Target, a recombinase zinc beta ribbon domain-containing protein from Clostridium (possibly one domain of it): MNYNYLFTKLIKCYCGGNYRGKLERKVPSYICSKYSNYGSCTRRKVKEDLLLYYVERFCREQGITFEKNIYFIHEIVDIITVNEEGKTTIKYKNGEEQKIS

Starting design, a 94-residue minibinder: DVLKVIEDFLKDKGGEKIRRKARRIVSSFLRVLSGGSASESIGDDVSAEKIRKMSPNALAFLITSQLRKEGVITKEEAKEIVQKIKEALAELKS

Predicted starting complex, target first:
Amino acid sequence: MNYNYLFTKLIKCYCGGNYRGKLERKVPSYICSKYSNYGSCTRRKVKEDLLLYYVERFCREQGITFEKNIYFIHEIVDIITVNEEGKTTIKYKNGEEQKIS
Amino acid sequence: DVLKVIEDFLKDKGGEKIRRKARRIVSSFLRVLSGGSASESIGDDVSAEKIRKMSPNALAFLITSQLRKEGVITKEEAKEIVQKIKEALAELKS
């Protein structure tokens, strides 16, 4: 595997599917596996850089240092959800939530 | 010393029951870092092996999160002390 997806297995779709990592023009992003495999869900893309921006901001607000690696991210992020309207929410392990577009 | 950080922080803020609970929670994490067994005071989602591998940064977040969950500190208090806990953990693990 040439790219290590930082948010692997953390992003869940309203449809019950998981988001999987995908490189588009060398830009890492995530799409619903049910759309990707079957076309049965909407094609909504979540860019990794957008998620990183908000996680880094969360860390700053909590007074902790952001570490850009899969282990740190998986230790502080509980789950990321994308609802039917395409709104993405990051839920952290301390119970706080961050709504991004 | 991680225990000193939390005890100094709480000496003017909480009663003996709160300080005792804080000491129990923090000591459980420190016991695991010293090779001891995990206890329920650490929380349901974290194994002893995982704790030993965590960076001081992530571990400080986990400890303050557990202290919040148990009613020992508020969200604002967690923000105030997390850096000092991180620094104490970094010294311990160096």

The site on the target comprised helical residues F58, E61, Q62, F72, E75 and I76, strand residues Y92 and E96, and loop residues G63, I64, T65, E67, K93 and N94. The binder faced it mainly with helices 4 and 5. Nothing was measured in a lab: structures and outcomes alike were computed.

## Trial 1

The F61->Y variant's predicted binding far underperformed the starting design. In binder helix 4, F61 had packed against target F58, I64, I76 and N94, but the variant could not be placed reliably. The added hydroxyl was probably too bulky or too polar for this largely hydrophobic spot.

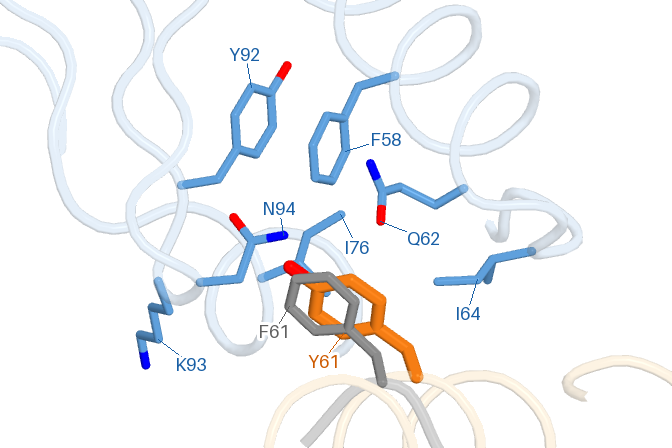
Binder F61->Y near target F58, I64, I76 and N94, with the old side chain gray, the new one orange and target residues blue. Throughout, dashed lines are the polar contacts of just the one model drawn; the text follows the consensus of the predictions, so the two can differ.

## Trial 2

With K50->R, modelled binding got better. The lysine in binder helix 3 had only rested against target E75, whereas the arginine formed a salt bridge, plausibly through its longer reach and broad charged group. Binder A58 also gained contact with that glutamate. This became the running best.

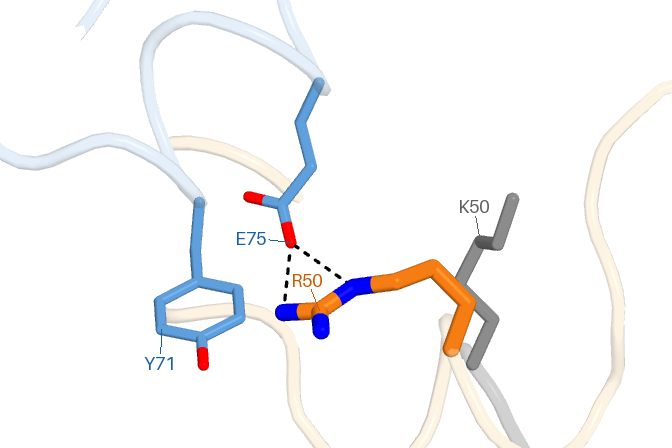
Binder K50->R with target Y71 and E75.

## Trial 3

With R31->N, predicted affinity stayed about where it was. Neither side chain at this position in binder helix 2 made lasting contact with the target, and the change was not kept.

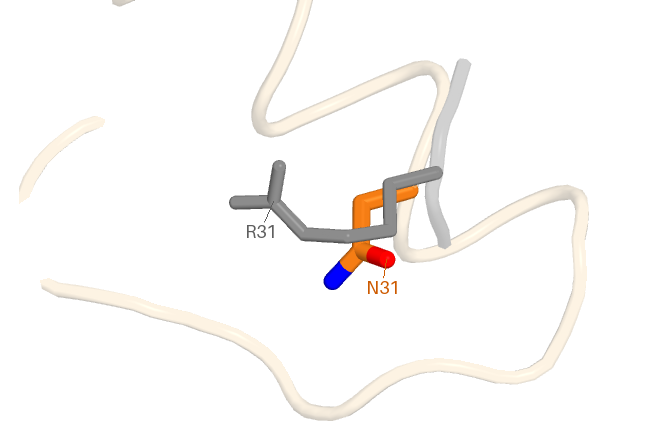
Binder R31->N, with no target residue close enough to draw.

## Trial 4

Following R50->M + N57->E + K79->E, the target was predicted to be bound far worse than by the running best. No dependable pose emerged. Methionine could not keep the bridge to target E75, and binder K79 had lain near target E61, where another acid might be repelled. N57, in binder helix 4, had packed on target I64 and T65 and hydrogen-bonded to the T65 backbone and E67. Any of the three changes could have been responsible.

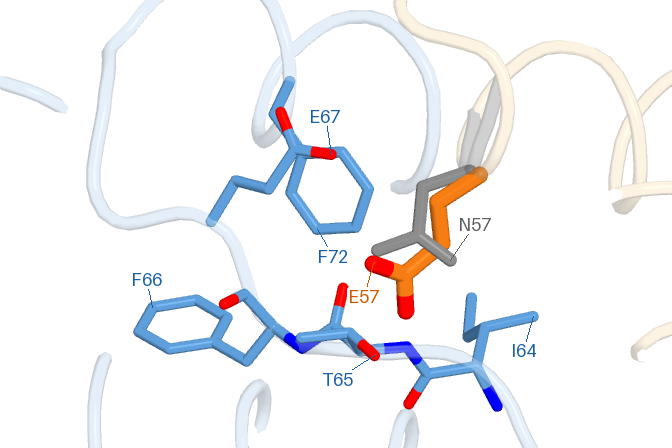
Binder N57->E laid onto the earlier design's pose, near target I64, T65 and E67.

## Trial 5

After S55->Y + N57->R, the modelled binder held the target much more loosely than the running best did, with no trustworthy placement. Binder loop residue S55 and nearby N57 had both hydrogen-bonded to target E67. Arginine offered a complementary charge, but both replacements may have been too large to preserve those close contacts.

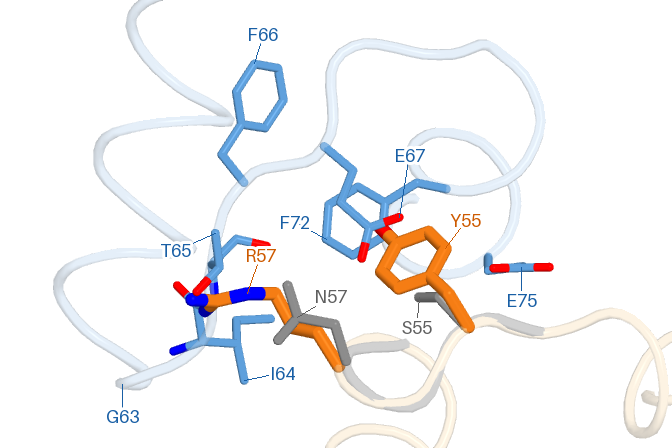
Binder S55->Y + N57->R laid onto the earlier design's pose, near target T65, E67 and F72.

## Trial 6

Adding M54->K + N57->E was expected to make binding much weaker. The binder's loop methionine had lain against target E75, and the variant's pose was uncertain. Lysine might have suited that acid, but glutamate at binder 57 could not donate the asparagine's hydrogen bonds and probably repelled target E67.

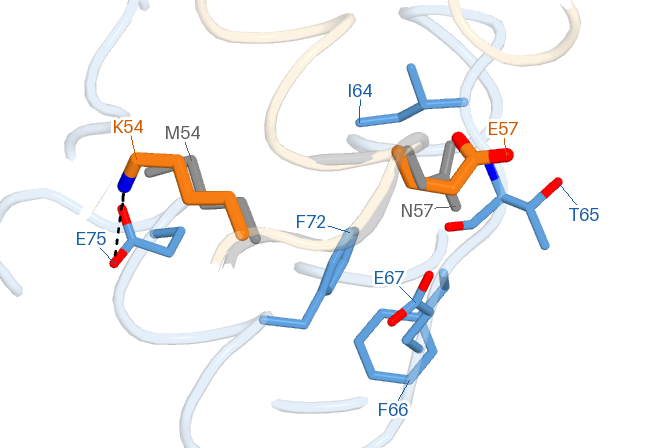
Binder M54->K + N57->E near target T65, E67 and E75.

## Trial 7

The T74->S variant's computed binding roughly paralleled the running best. This binder loop position had no regular target contact with or without the methyl group, and threonine stayed.

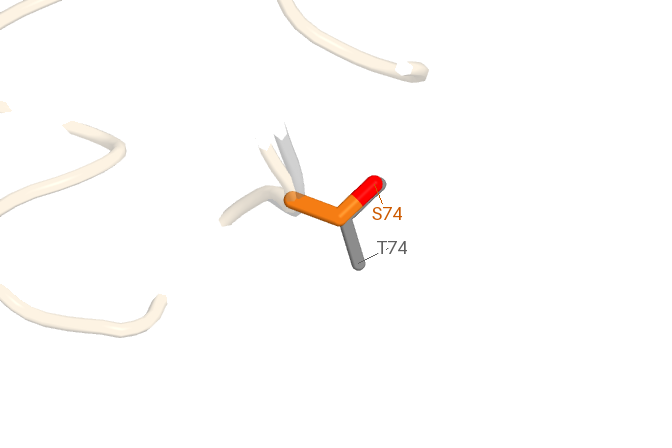
Binder T74->S, with no target residue within drawing range.

## Trial 8

When it came to N57->L + F61->N + V82->S, predicted binding got far worse. The model found no convincing pose. Leucine removed the hydrogen-bonding amide at binder 57, while small polar residues replaced the F61 ring and V82, which had packed from helix 5 against target G63 and I64. The combination likely sacrificed both polar and hydrophobic contacts.

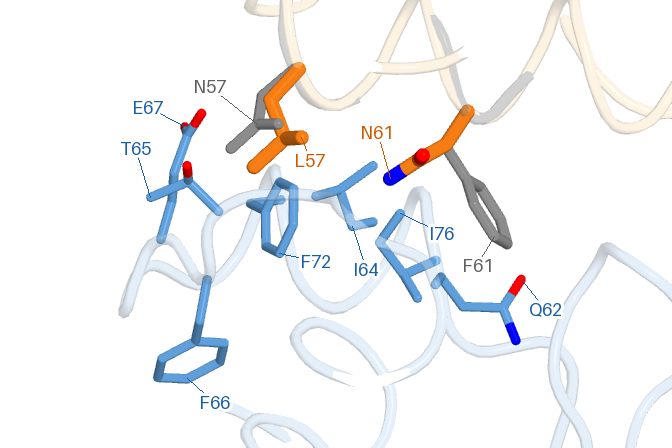
Binder N57->L + F61->N laid onto the earlier design's pose, near target I64, T65, E67 and I76.

## Trial 9

With A58->R + K79->N, predicted affinity fell sharply. In binder helix 4, A58 had sat against target F72 and E75, while K79 had only grazed target E61 and Q62. Crowding by the arginine was a plausible cause, though the variant had no reliable pose and neither change was tried alone.

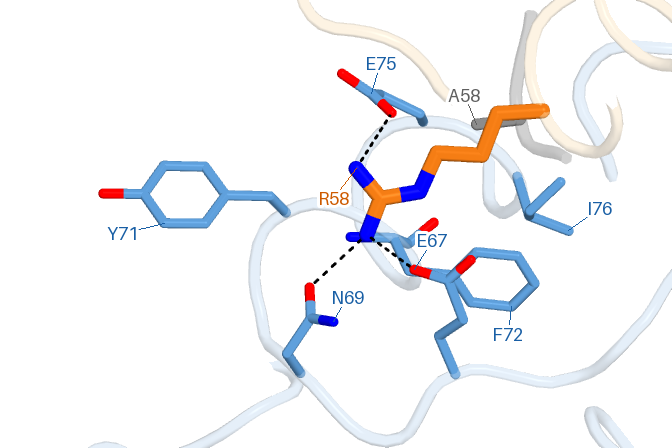
Binder A58->R near target Y71, F72 and E75.

## Trial 10

Following S55->D + Q83->N, the target was expected to be bound much worse than by the running best. The complex could not be modelled with confidence. Binder Q83, in helix 5, had only brushed target G63, so the likelier cause was aspartate replacing a hydrogen bond to target E67 with a like charge.

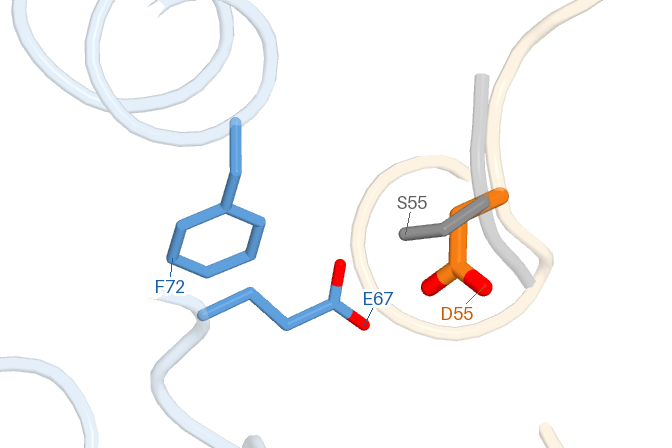
Binder S55->D with target E67 and F72.

## Trial 11

After V82->I + Q83->R, the binder was predicted to hold the target more tightly than the running best did. Isoleucine kept the valine's contacts with target G63 and I64, and its extra carbon may have filled the space better. Binder R83 made no persistent contact, but the two contributions were not separated. Both changes were carried forward.

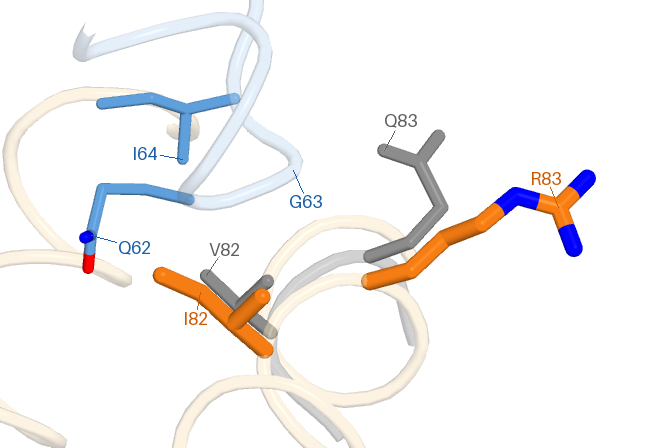
Binder V82->I + Q83->R with target Q62, G63 and I64.

## Trial 12

Adding K79->R + K86->S + E87->D, all in binder helix 5, was expected to make binding tighter. Where the lysine had skimmed target E61 and Q62, R79 formed a salt bridge with target E96, the most plausible source of the gain. Binder K86 had by then been only marginally touching target G63 and T65, and neither S86 nor D87 made steady contact. Binder N57 gained packing on target F72, while binder A58 lost target E75. All three changes joined the running best.

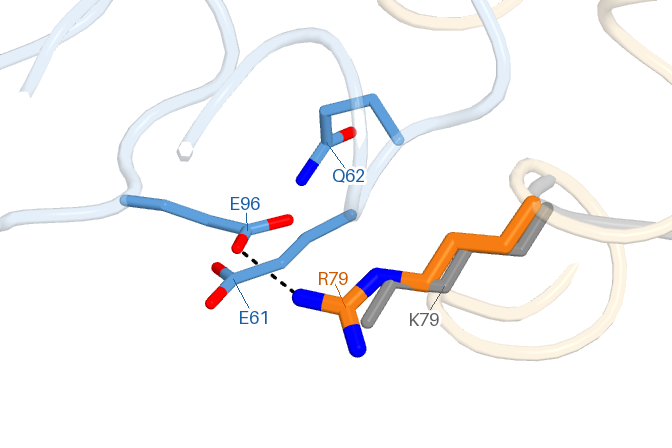
Binder K79->R with target E61, Q62 and E96.

## Trial 13

The M54->A + A58->I + R68->L variant's modelled binding fell far short of the running best. Binder A54 lost the packing on target E75, and L68, in helix 4, lost the salt bridge to target E96. Binder I58 reached target Y71 and E75 as well as F72, but binder N57 no longer touched F72. The broader contact apparently did not offset the losses, or itself disturbed the fit.

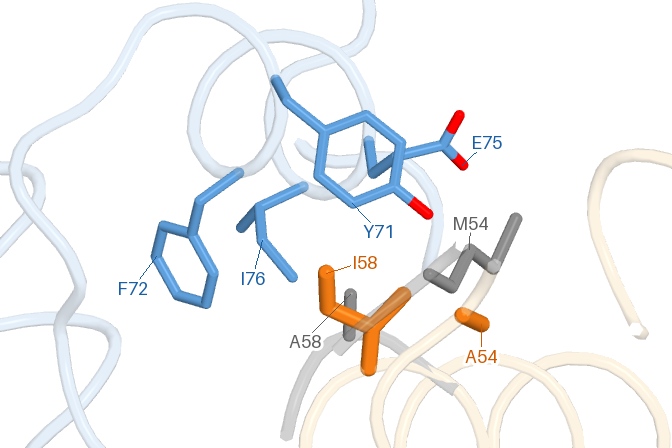
Binder M54->A + A58->I with target Y71, F72 and E75.

## Trial 14

With L62->V, computed binding stayed about where it was. Neither residue at this position in binder helix 4 engaged the target consistently. Binder R83 gained hydrogen bonds to target T65 and the G63 backbone without evident benefit, and the change was dropped.

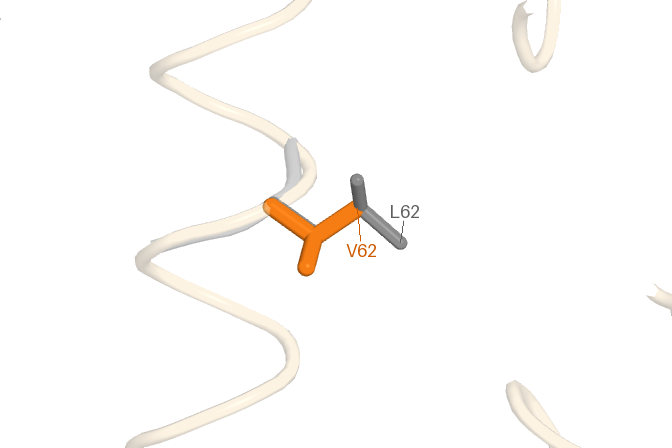
Binder L62->V, with no target residue near enough to show.

## Trial 15

With E16->P + R50->E + I82->V, predicted affinity fell steeply. Binder R50 had bridged to target E75 despite lying near the positive target K93, and E50 lost that contact, probably through repulsion. V82 still packed on target G63 and I64, but binder R79 lost its bridge to target E96 as binder K75 gained one. Proline, though away from the interface, might also have strained binder helix 2.

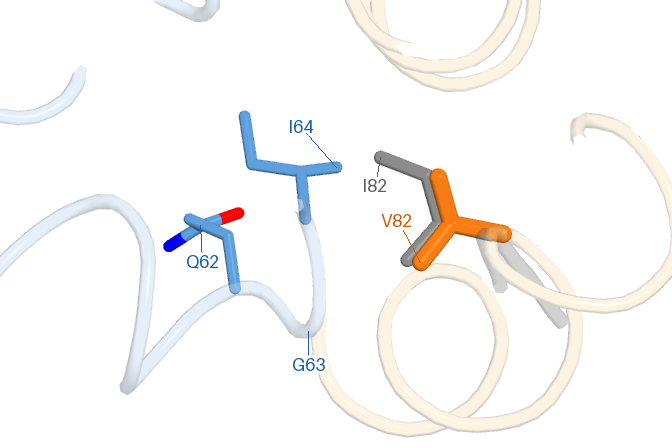
Binder I82->V with target Q62, G63 and I64.

## Trial 16

Following E77->D, the target was predicted to be bound about as well as by the running best. Both acids at this position in binder helix 5 lacked stable target contacts, and glutamate was retained.

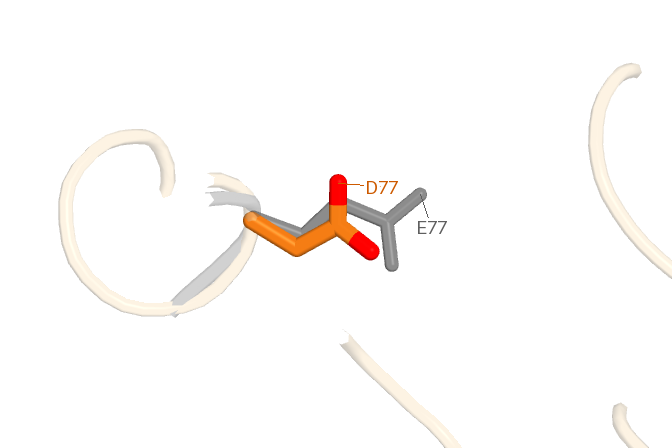
Binder E77->D, with no target residue close enough to appear.

## Trial 17

After R50->K + N57->L + R68->W, the modelled binder held the target far more loosely than the running best did. No credible pose remained. Lysine undid the earlier change at binder 50, leucine could not hydrogen-bond to target T65 or E67, and tryptophan had no charge to offer target E96. The losses may have compounded.

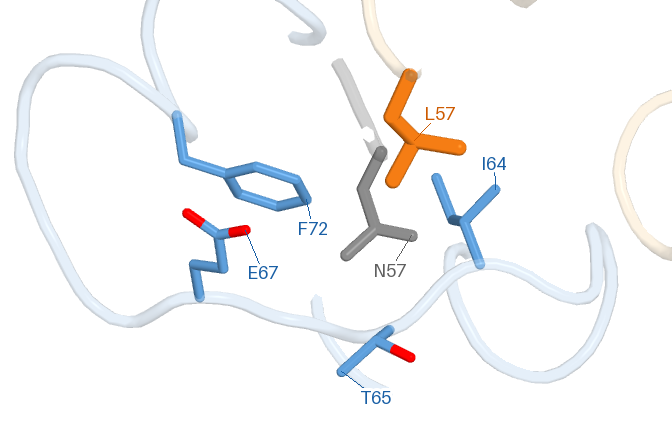
Binder N57->L with target I64, T65, E67 and F72.

## Trial 18

Adding M54->L + R79->A + R83->K was expected to make binding much weaker. Binder L54 still packed on target E75, and K83, like the arginine, only skirted target G63. A79 lost the salt bridge to target E96, the likeliest cause even though binder K75 formed one instead. Binder N57 and F61 also lost contact with target F72 and K93, respectively.

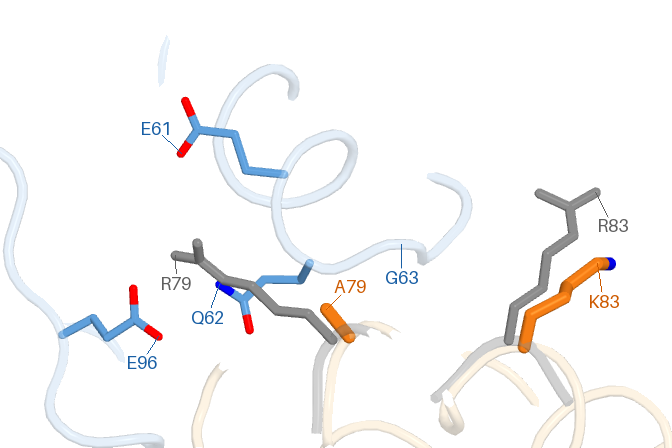
Binder R79->A + R83->K with target E61, Q62, G63 and E96.

## The final design

The best design came from trial 12 and carried K50->R + K79->R + V82->I + Q83->R + K86->S + E87->D. Its predicted binding was far better than the starting design's, and its interface was modelled with confidence.

Final sequence: DVLKVIEDFLKDKGGEKIRRKARRIVSSFLRVLSGGSASESIGDDVSAERIRKMSPNALAFLITSQLRKEGVITKEEAREIIRKISDALAELKS

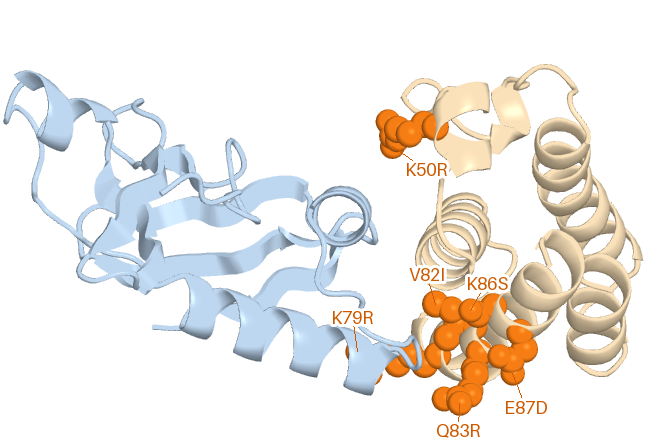
The final complex, with the target pale blue, the binder pale orange and side chains that differ from the start as orange spheres.

## What the target wanted

The predictions favored a hydrophobic center flanked by positive charges. Binder F61 packed against target F58, I64 and I76, and even tyrosine was poorly tolerated there. Binder I82 covered target G63 and I64, with the small A58 against target F72 and M54 against target E75. Arginine was preferred over lysine at binder 50, facing target E75, and the best design paired binder R68 and R79 with target E96.

Along the target's T65 and E67, the predictions favored compact, neutral hydrogen-bond donors, binder S55 and N57. Every variant replacing either fared much worse, though always alongside other changes. On similarly combined evidence, the things to avoid were acids at binder 50, 55 or 57, bulk at 55 or 58, and loss of the arginine at 68 or 79. The substitutions tried at binder 31, 62, 74 and 77, which lacked steady target contact, made little predicted difference.